# A minibinder against guanylate kinase from Nitrospirota

Guanylate kinase transfers a phosphate from ATP to GMP. The target is the Nitrospirota enzyme, possibly a single domain of it.

Target sequence: MINLCHNVGGAVGVTGKKLLFVVSGPSGVGKSTLCRHILKTIPDIRLSVSYTTRKPRSGETDGKEYKFISETEFHTKISEHAFAEYAEVYGRLYGTPWKELEQESGSNTDILLDIDVQGARQVMKTLQKAVTVFILPPSLEVLRTRLVERATDTTDEQERRFQKSQDEMRSYSEYQYTIRNETLEQAIEELQSVIMAERVRTTHIDAAHVFR

The site includes the target's phosphate-binding loop and following helix (Ser27 to His37), a basic loop (Arg54 to Ser58), Tyr90 and Arg92, the stretch from Arg146 to Arg161, and Leu184. A 75-residue helical binder meets it mainly through helices 1 and 3.

Starting design: QVTDEDYDKFNIVFDYIKKEYKKYFKKGIDLTPLELLKLAKKKFPKIMTEKFTNMSYDEWLDAIVNFINDVKLAQ

Predicted complex (target, then binder):
């Protein structure tokens, strides 16, 4: 780094490992906002853009929040082994292509993956050096109030949603870090701390240039 | 399971929800996701049937919670 900055015409080399951060959490925990806010406050990190078969929500743009493709295109990419992970979430397919993780040389930008537990497990198996973070809601009672409508209809459907979310929450023990989202500000600070700490972990440092 | 035609309806209702949240938030009222869905059911009773709401509930919850958090962070 230091010698490259003095001696390299037009290009600046970056020392250190490119890191992959995986963030998961149950429906309605507010995970996407945390991830987007990190991009505003921490340099040299980007959010991975996944493929999905769902249609864009109002305000979304193809290639920005997601790459929106057909089910046929998605299944073609599955058969081509194009995805590092993919999962079905809410009846829609989501996947992270290997190309999204490969990034060109000349940029040492860390990558943030905002993905479901199913996809996170695939990444944990194939990319064992990924840094994994799970976002919990403040309590089961807060989660219940978000998933269970007051006294209106099918308690079986509501209970099924709650039970599924509880099962997803139990996945926290598979992750390296757990952040309880008690306040948005606290959760942001904790996620920032994890990223900054991992950037300085000895196993993530390439210090060869220092010893010349 | 949400179809493509259902997703057009989702976006119509979601635009209304976003507008209502911002309106009340400016007045100091922090509407919850369930309160917003109740307003939507009153405004679009033909779209917001029990079946449609239950079929798309997780998608509603994710979209609304993230929008609310985005509004709060922007102030």
């Amino acid at each position: 780094m230091i010698n490259l900055c003095h001696n390299v015409g037009g290009a600046v080399g970056v020392t250190g490992k490119k890191l992959l951060f995986v963030v998961s959490g149950p429906s309605g925990v507010g995970k996407s906002t945390l991830c987007r806010h990190i991009l505003k406050t921490i340099p040299d990190i980007r959010l991975s853009v996944s493929y999905t078969t769902r249609k864009p929500r109002s305000g979304e743009t193809d290639g920005k929040e997601y790459k929106f493709i057909s089910e046929t295109e998605f299944h073609t990419k599955i058969s081509e082994h194009a995805f590092a992970e993919y999962a079905e979430v809410y009846g829609r397919l989501y996947g992270t292509p290997w190309k999204e993780l490969e990034q060109e040389s000349g940029s040492n930008t860390d990558i943030l993956l905002d993905i479901d537990v199913q996809g996170a497990r695939q990444v944990m198996k194939t990319l064992q050096k990924a840094v994994t973070v799970f976002i919990l809601p403040p309590s089961l009672e807060v989660l219940r109030t978000r998933l269970v409508e007051r006294a209106t209809d099918t308690t079986d459907e509501q209970e099924r949603r709650f039970q599924k979310s509880q099962d997803e929450m139990r996945s926290y023990s598979e992750y390296q870090y757990t952040i309880r989202n008690e306040t948005l500000e606290q959760a942001i600070e904790e996620l920032q701390s994890v990223i900054m700490a991992e950037r300085v972990r000895t196993t993530h440092i390439d210090a060869a240039h220092v010893f010349r | 399971q949400v179809t493509d035609e259902d997703y057009d309806k989702f976006n119509i209702v979601f635009d209304y929800i976003k507008k209502e949240y911002k309106k009340y938030f400016k007045k100091g009222i922090d509407l919850t996701p369930l309160e917003l869905l109740k307003l939507a059911k009153k405004k679009f009773p033909k779209i917001m049937t029990e079946k449609f709401t239950n079929m798309s509930y997780d998608e509603w919850l994710d979209a609304i919670v993230n929008f609310i958090n985005d509004v709060k962070l922007a102030q």

All structures and outcomes here come from computation, and none from experiment. Each step makes substitutions in the best design so far, called the parent.

## Helix 3 and the loops around it

The first step, Asp15→Glu + Asp62→Glu, is predicted to lose affinity relative to the parent. Binder Asp15 originally hydrogen-bonds to target Ser58, and binder Asp62 lies against target Tyr90. The variant cannot be placed reliably on the target. Both charges are preserved, so the extra length may be the difficulty, at either position.

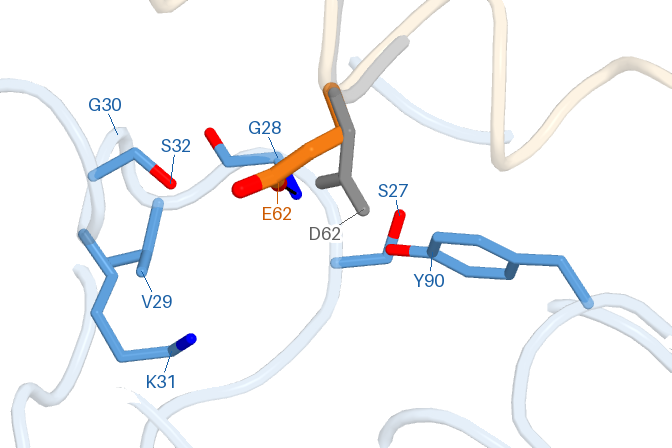
Asp62→Glu near target Ser27 to Ser32 and Tyr90, with the old side chain gray, the new one orange and target residues blue. Throughout, dashed lines are the polar contacts of just the one model drawn; the text goes by what most predictions agree on, which may be fewer bonds.

The Lys43→Glu + Asn66→Asp variant is computed to bind more strongly and becomes the parent. Position 43 has no lasting target contact in either form. Asp66 keeps hydrogen bonds to target Thr33, though it loses Asn66's contacts with Gly30 and Ser32. A carboxylate may suit a loop built to hold phosphate, but neither substitution is tested alone.

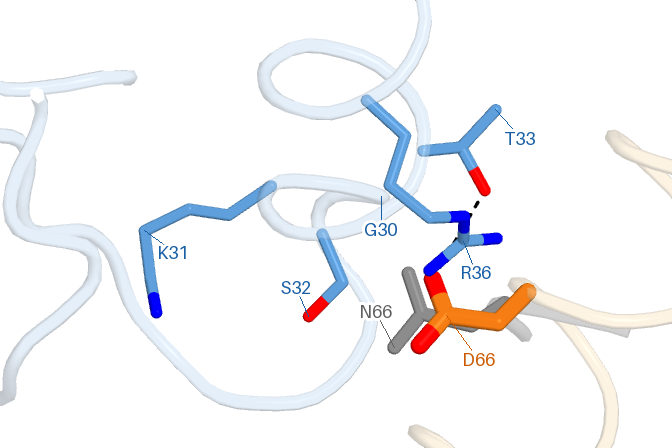
Asn66→Asp beside target Gly30 to Thr33 and Arg36.

Asn54→Glu + Ala63→Leu gives a far worse predicted binder. In the parent, the backbone of binder Asn54 hydrogen-bonds to target Arg161, and Ala63 sits against target Arg57. No trustworthy complex emerges for the variant. Leucine may crowd Arg57, or glutamate may be repelled by nearby target acids.

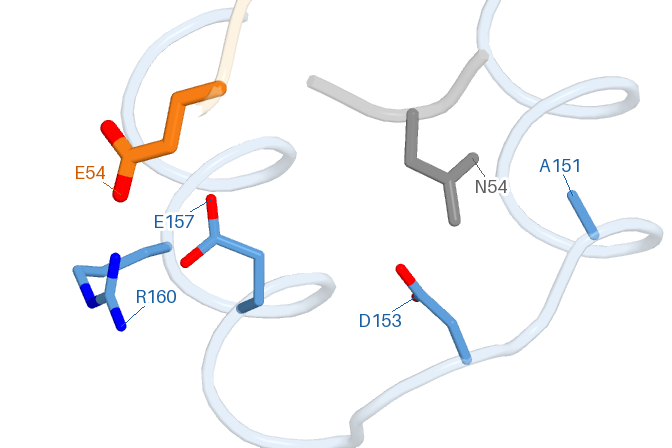
Asn54→Glu, overlaid on the parent's pose, near target Ala151, Asp153, Glu157 and Arg160.

## The periphery and the Arg146 region

Versus the parent, Glu50→Asp + Leu61→Phe is probably an equally good binder, and is not retained. Shortening binder residue 50 removes a like-charge contact with target Asp153. Phe61 gives up leucine's contact with target Gly28 and only grazes Arg146, while binder Asp58 gains a salt bridge to Arg150. These changes may cancel.

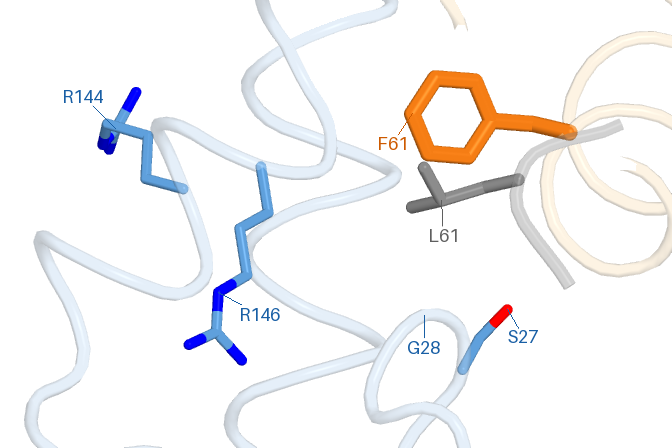
Leu61→Phe near target Ser27, Gly28, Arg144 and Arg146.

Glu20→Ile is expected to leave binding about unchanged, so the parent stays. Neither side chain at this helix 1 position makes a persistent contact with the target.

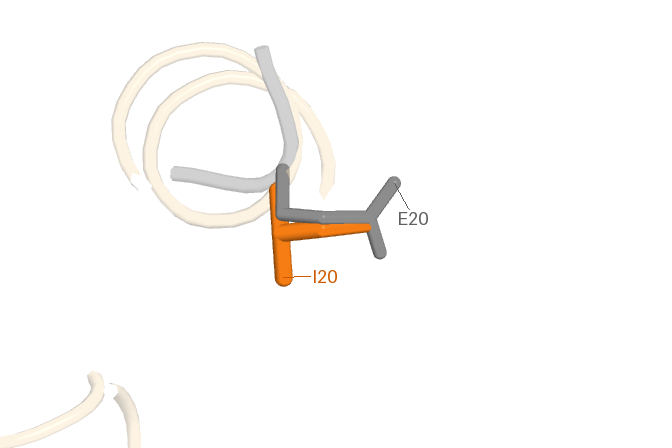
Glu20→Ile, with no target residue close enough to draw.

## The basic loop and its neighbours

After Tyr57→Ser + Glu59→Pro, the binder shows a predicted loss in affinity. Binder Ser57 trades tyrosine's light contacts with target Leu147 and Arg161 for a hydrogen bond to Arg150. Pro59 still touches target Tyr90 but cannot keep glutamate's salt bridge to Arg57. That lost pairing is a plausible cause, as is proline's strain on the helix.

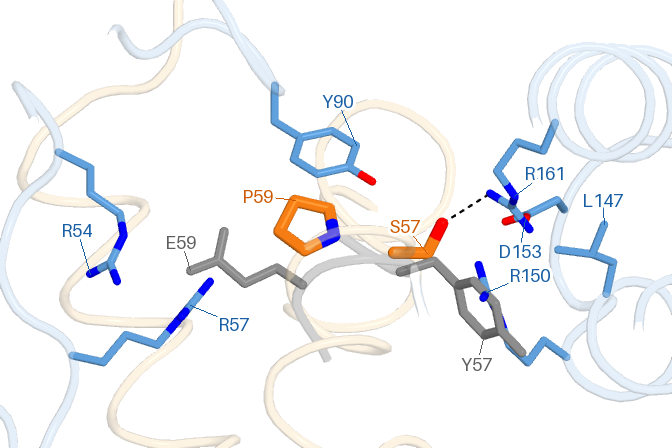
Tyr57→Ser + Glu59→Pro among target Arg54, Arg57, Tyr90, Leu147, Arg150 and Arg161.

All told, Phe14→Trp + Ser56→Met binds more strongly in the model and is carried forward. Binder Phe14 only brushes target Ser58, whereas Trp14 rests on it and hydrogen-bonds to its backbone, as an indole NH can and a phenyl ring cannot. Binder Lys18 loses its bond to Ser58, but Glu59 gains a salt bridge to target Arg54. Position 56 stays out of steady contact, making tryptophan the likelier contributor, though it is not isolated.

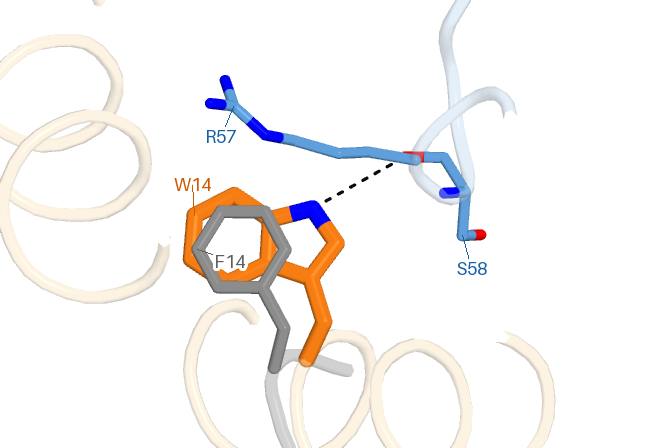
Phe14→Trp beside target Arg57 and Ser58.

Glu20→Ile, repeated on this parent, is predicted to bind about as well and is again set aside. Binder Tyr7 gains contacts with target Arg54 and Arg57, but position 20 itself still does not engage the target.

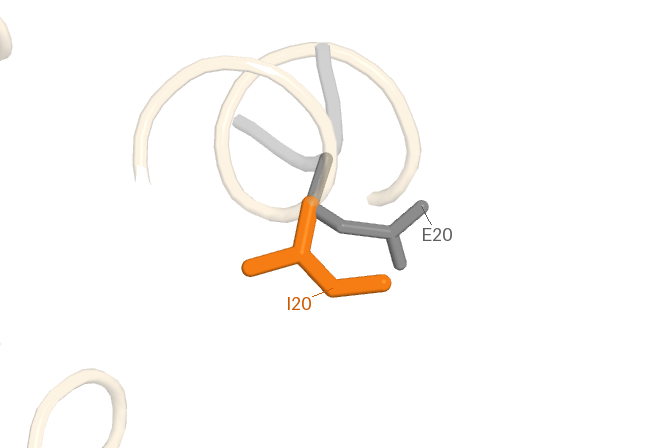
Glu20→Ile in the Trp14 background, with no target residue within drawing range.

Versus the parent, Asn11→Val + Glu59→Asp is probably much the weaker binder. Binder Asn11 hydrogen-bonds to the backbone of target Pro56 and Ser58, and Glu59 pairs with Arg54 and Arg57. The variant has no dependable pose. Valine's side chain cannot form hydrogen bonds, and aspartate has a shorter reach, so two polar anchors may be disturbed at once.

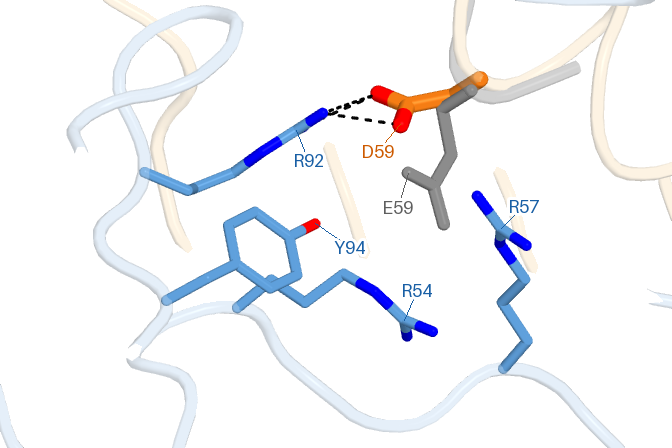
Glu59→Asp near target Arg54, Arg57, Arg92 and Tyr94.

## Helix 3 and the ends of the interface

Val65→Ala + Leu73→Val is expected to weaken binding. Binder Ala65 still touches target Gly28, but Val73 reaches only Leu184, where leucine also covers His37 and Ile188. Binder Asp66 swaps a hydrogen bond to Thr33 for one to Ser32. The smaller side chains probably bury less nonpolar surface.

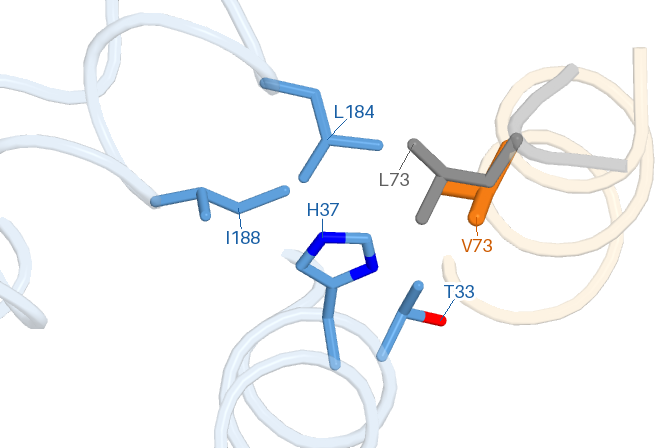
Leu73→Val near target Thr33, His37, Leu184 and Ile188.

After Glu50→Asp alone, the binder shows rough parity in predicted affinity, and the parent stands. Here Glu50 touches target Ala151 and Thr152 and hydrogen-bonds to the Thr152 backbone. Aspartate keeps only the touch on Thr152, suggesting that the other contacts matter little.

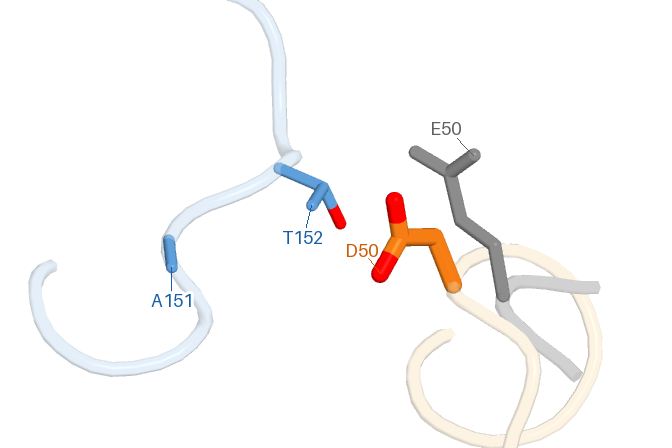
Glu50→Asp beside target Ala151 and Thr152.

The Asp4→Trp + Asn69→Val variant is computed to bind more weakly. Binder Trp4 still lies on target Lys55 but forfeits aspartate's salt bridge to it. Val69 keeps asparagine's contacts with target Thr33 and Leu184, although neighbouring Asp70 loses its hydrogen bond to Thr33. Either polar loss could be responsible.

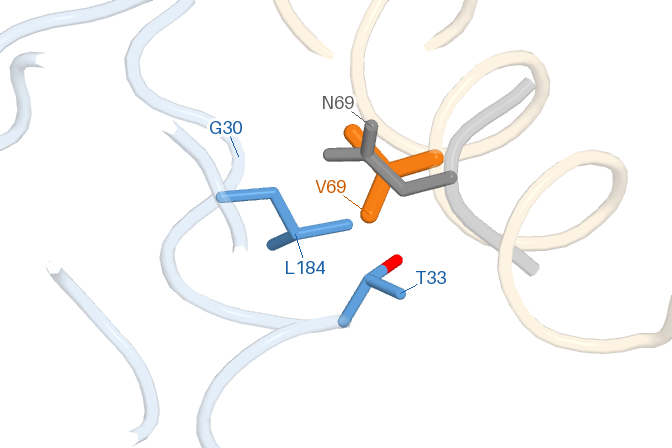
Asn69→Val near target Gly30, Thr33 and Leu184.

## The Thr33 and Arg57 patches and helix 3

Glu59→Asp + Asp66→Leu yields a worse predicted binder. Binder Asp59 keeps the bridge to target Arg57 and exchanges Arg54 for Arg92. Leu66 abandons aspartate's hydrogen bonds to target Thr33 and leans on Arg36, while binder Asp62 and Asp70 lose their bonds to Gly28 and Thr33. Leucine seems poorly matched to this polar pocket. Since Asp59 still forms salt bridges here, Val11 may have contributed to the larger drop seen earlier.

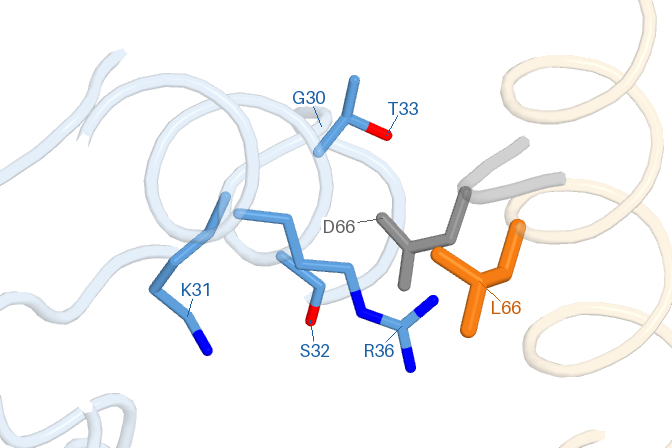
Asp66→Leu beside target Gly30 to Thr33 and Arg36.

Versus the parent, Phe10→Glu + Ala63→Pro is probably far weaker. Binder Phe10 lies against target Arg57, a contact Glu10 does not keep despite its complementary charge. Pro63 still touches Arg57 but may distort helix 3, and binder Asn11 loses its hold on Pro56 and Arg57. The arginine seems to prefer an aromatic neighbour here, although proline could explain the loss by itself.

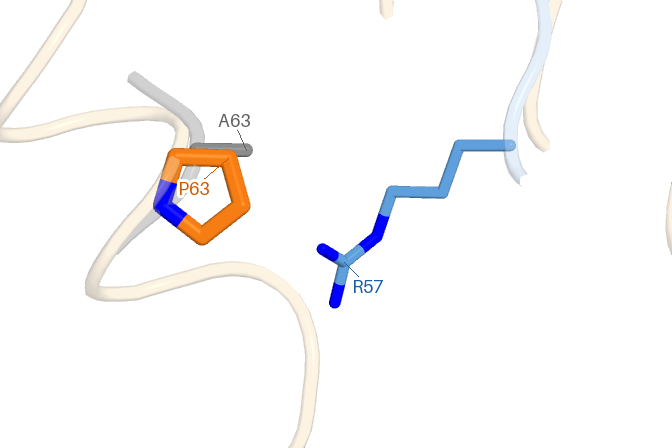
Ala63→Pro next to target Arg57.

Trp60→Tyr is predicted to strengthen binding and is kept. Neither residue touches the target consistently, so direct contacts do not explain the gain. Nearby, binder Tyr57 gains a hydrogen bond to the backbone of target Arg146 and Asp58 one to Ser27, while Leu34 loses contact with Glu149. The smaller ring may let helix 3 settle differently.

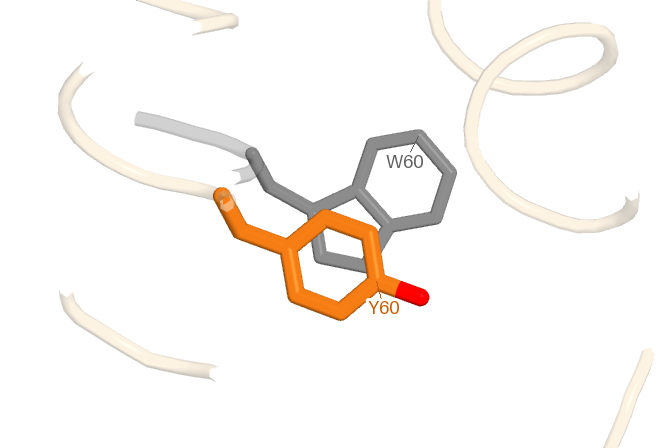
Trp60→Tyr, with no target residue near enough to draw.

## The whole interface

The best design carries Phe14→Trp + Lys43→Glu + Ser56→Met + Trp60→Tyr + Asn66→Asp. It is predicted to bind far better than the starting design, with a confidently modelled interface.

Final design: QVTDEDYDKFNIVWDYIKKEYKKYFKKGIDLTPLELLKLAKKEFPKIMTEKFTNMMYDEYLDAIVDFINDVKLAQ

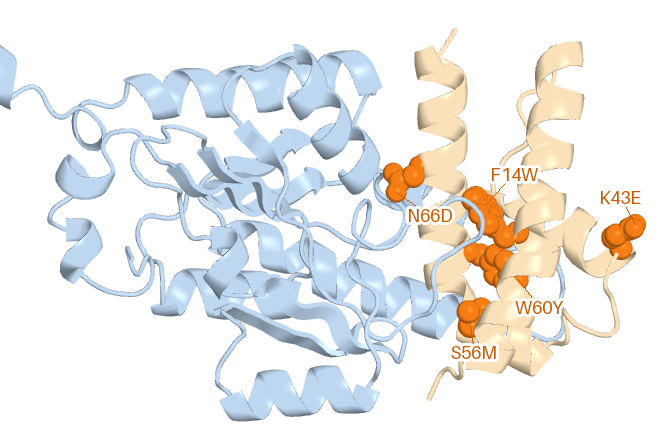
The final complex, with the target pale blue, the binder pale orange and side chains that differ from the start as orange spheres.

The predictions favor a binder that grips two regions, though most evidence comes from paired substitutions. At the target's basic loop, they favor aromatic side chains at binder positions 7, 10 and 14, with tryptophan against Ser58. Asn11 supplies backbone hydrogen bonds, Glu59 reaches both Arg54 and Arg57, and a small Ala63 fits beside Arg57. Asp4 and Asp15 add polar contacts at the edges.

Along the phosphate-binding loop and its helix, they favor aspartates at binder positions 58, 62, 66 and 70, facing target Ser27, Gly28, Thr33 and Arg36 respectively. Leu73 covers target His37 and Leu184, and Tyr57 meets Arg146 and Leu147. Tyrosine is preferred to tryptophan at 60, while positions 20 and 50 tolerate the substitutions tried.

The changes to avoid, each seen in a pair with weaker predicted binding, are proline in helix 3, bulk at 63, longer acids at 15 and 62, smaller side chains at 65 and 73, and hydrophobic replacements for the polar anchors at 4, 11 and 66.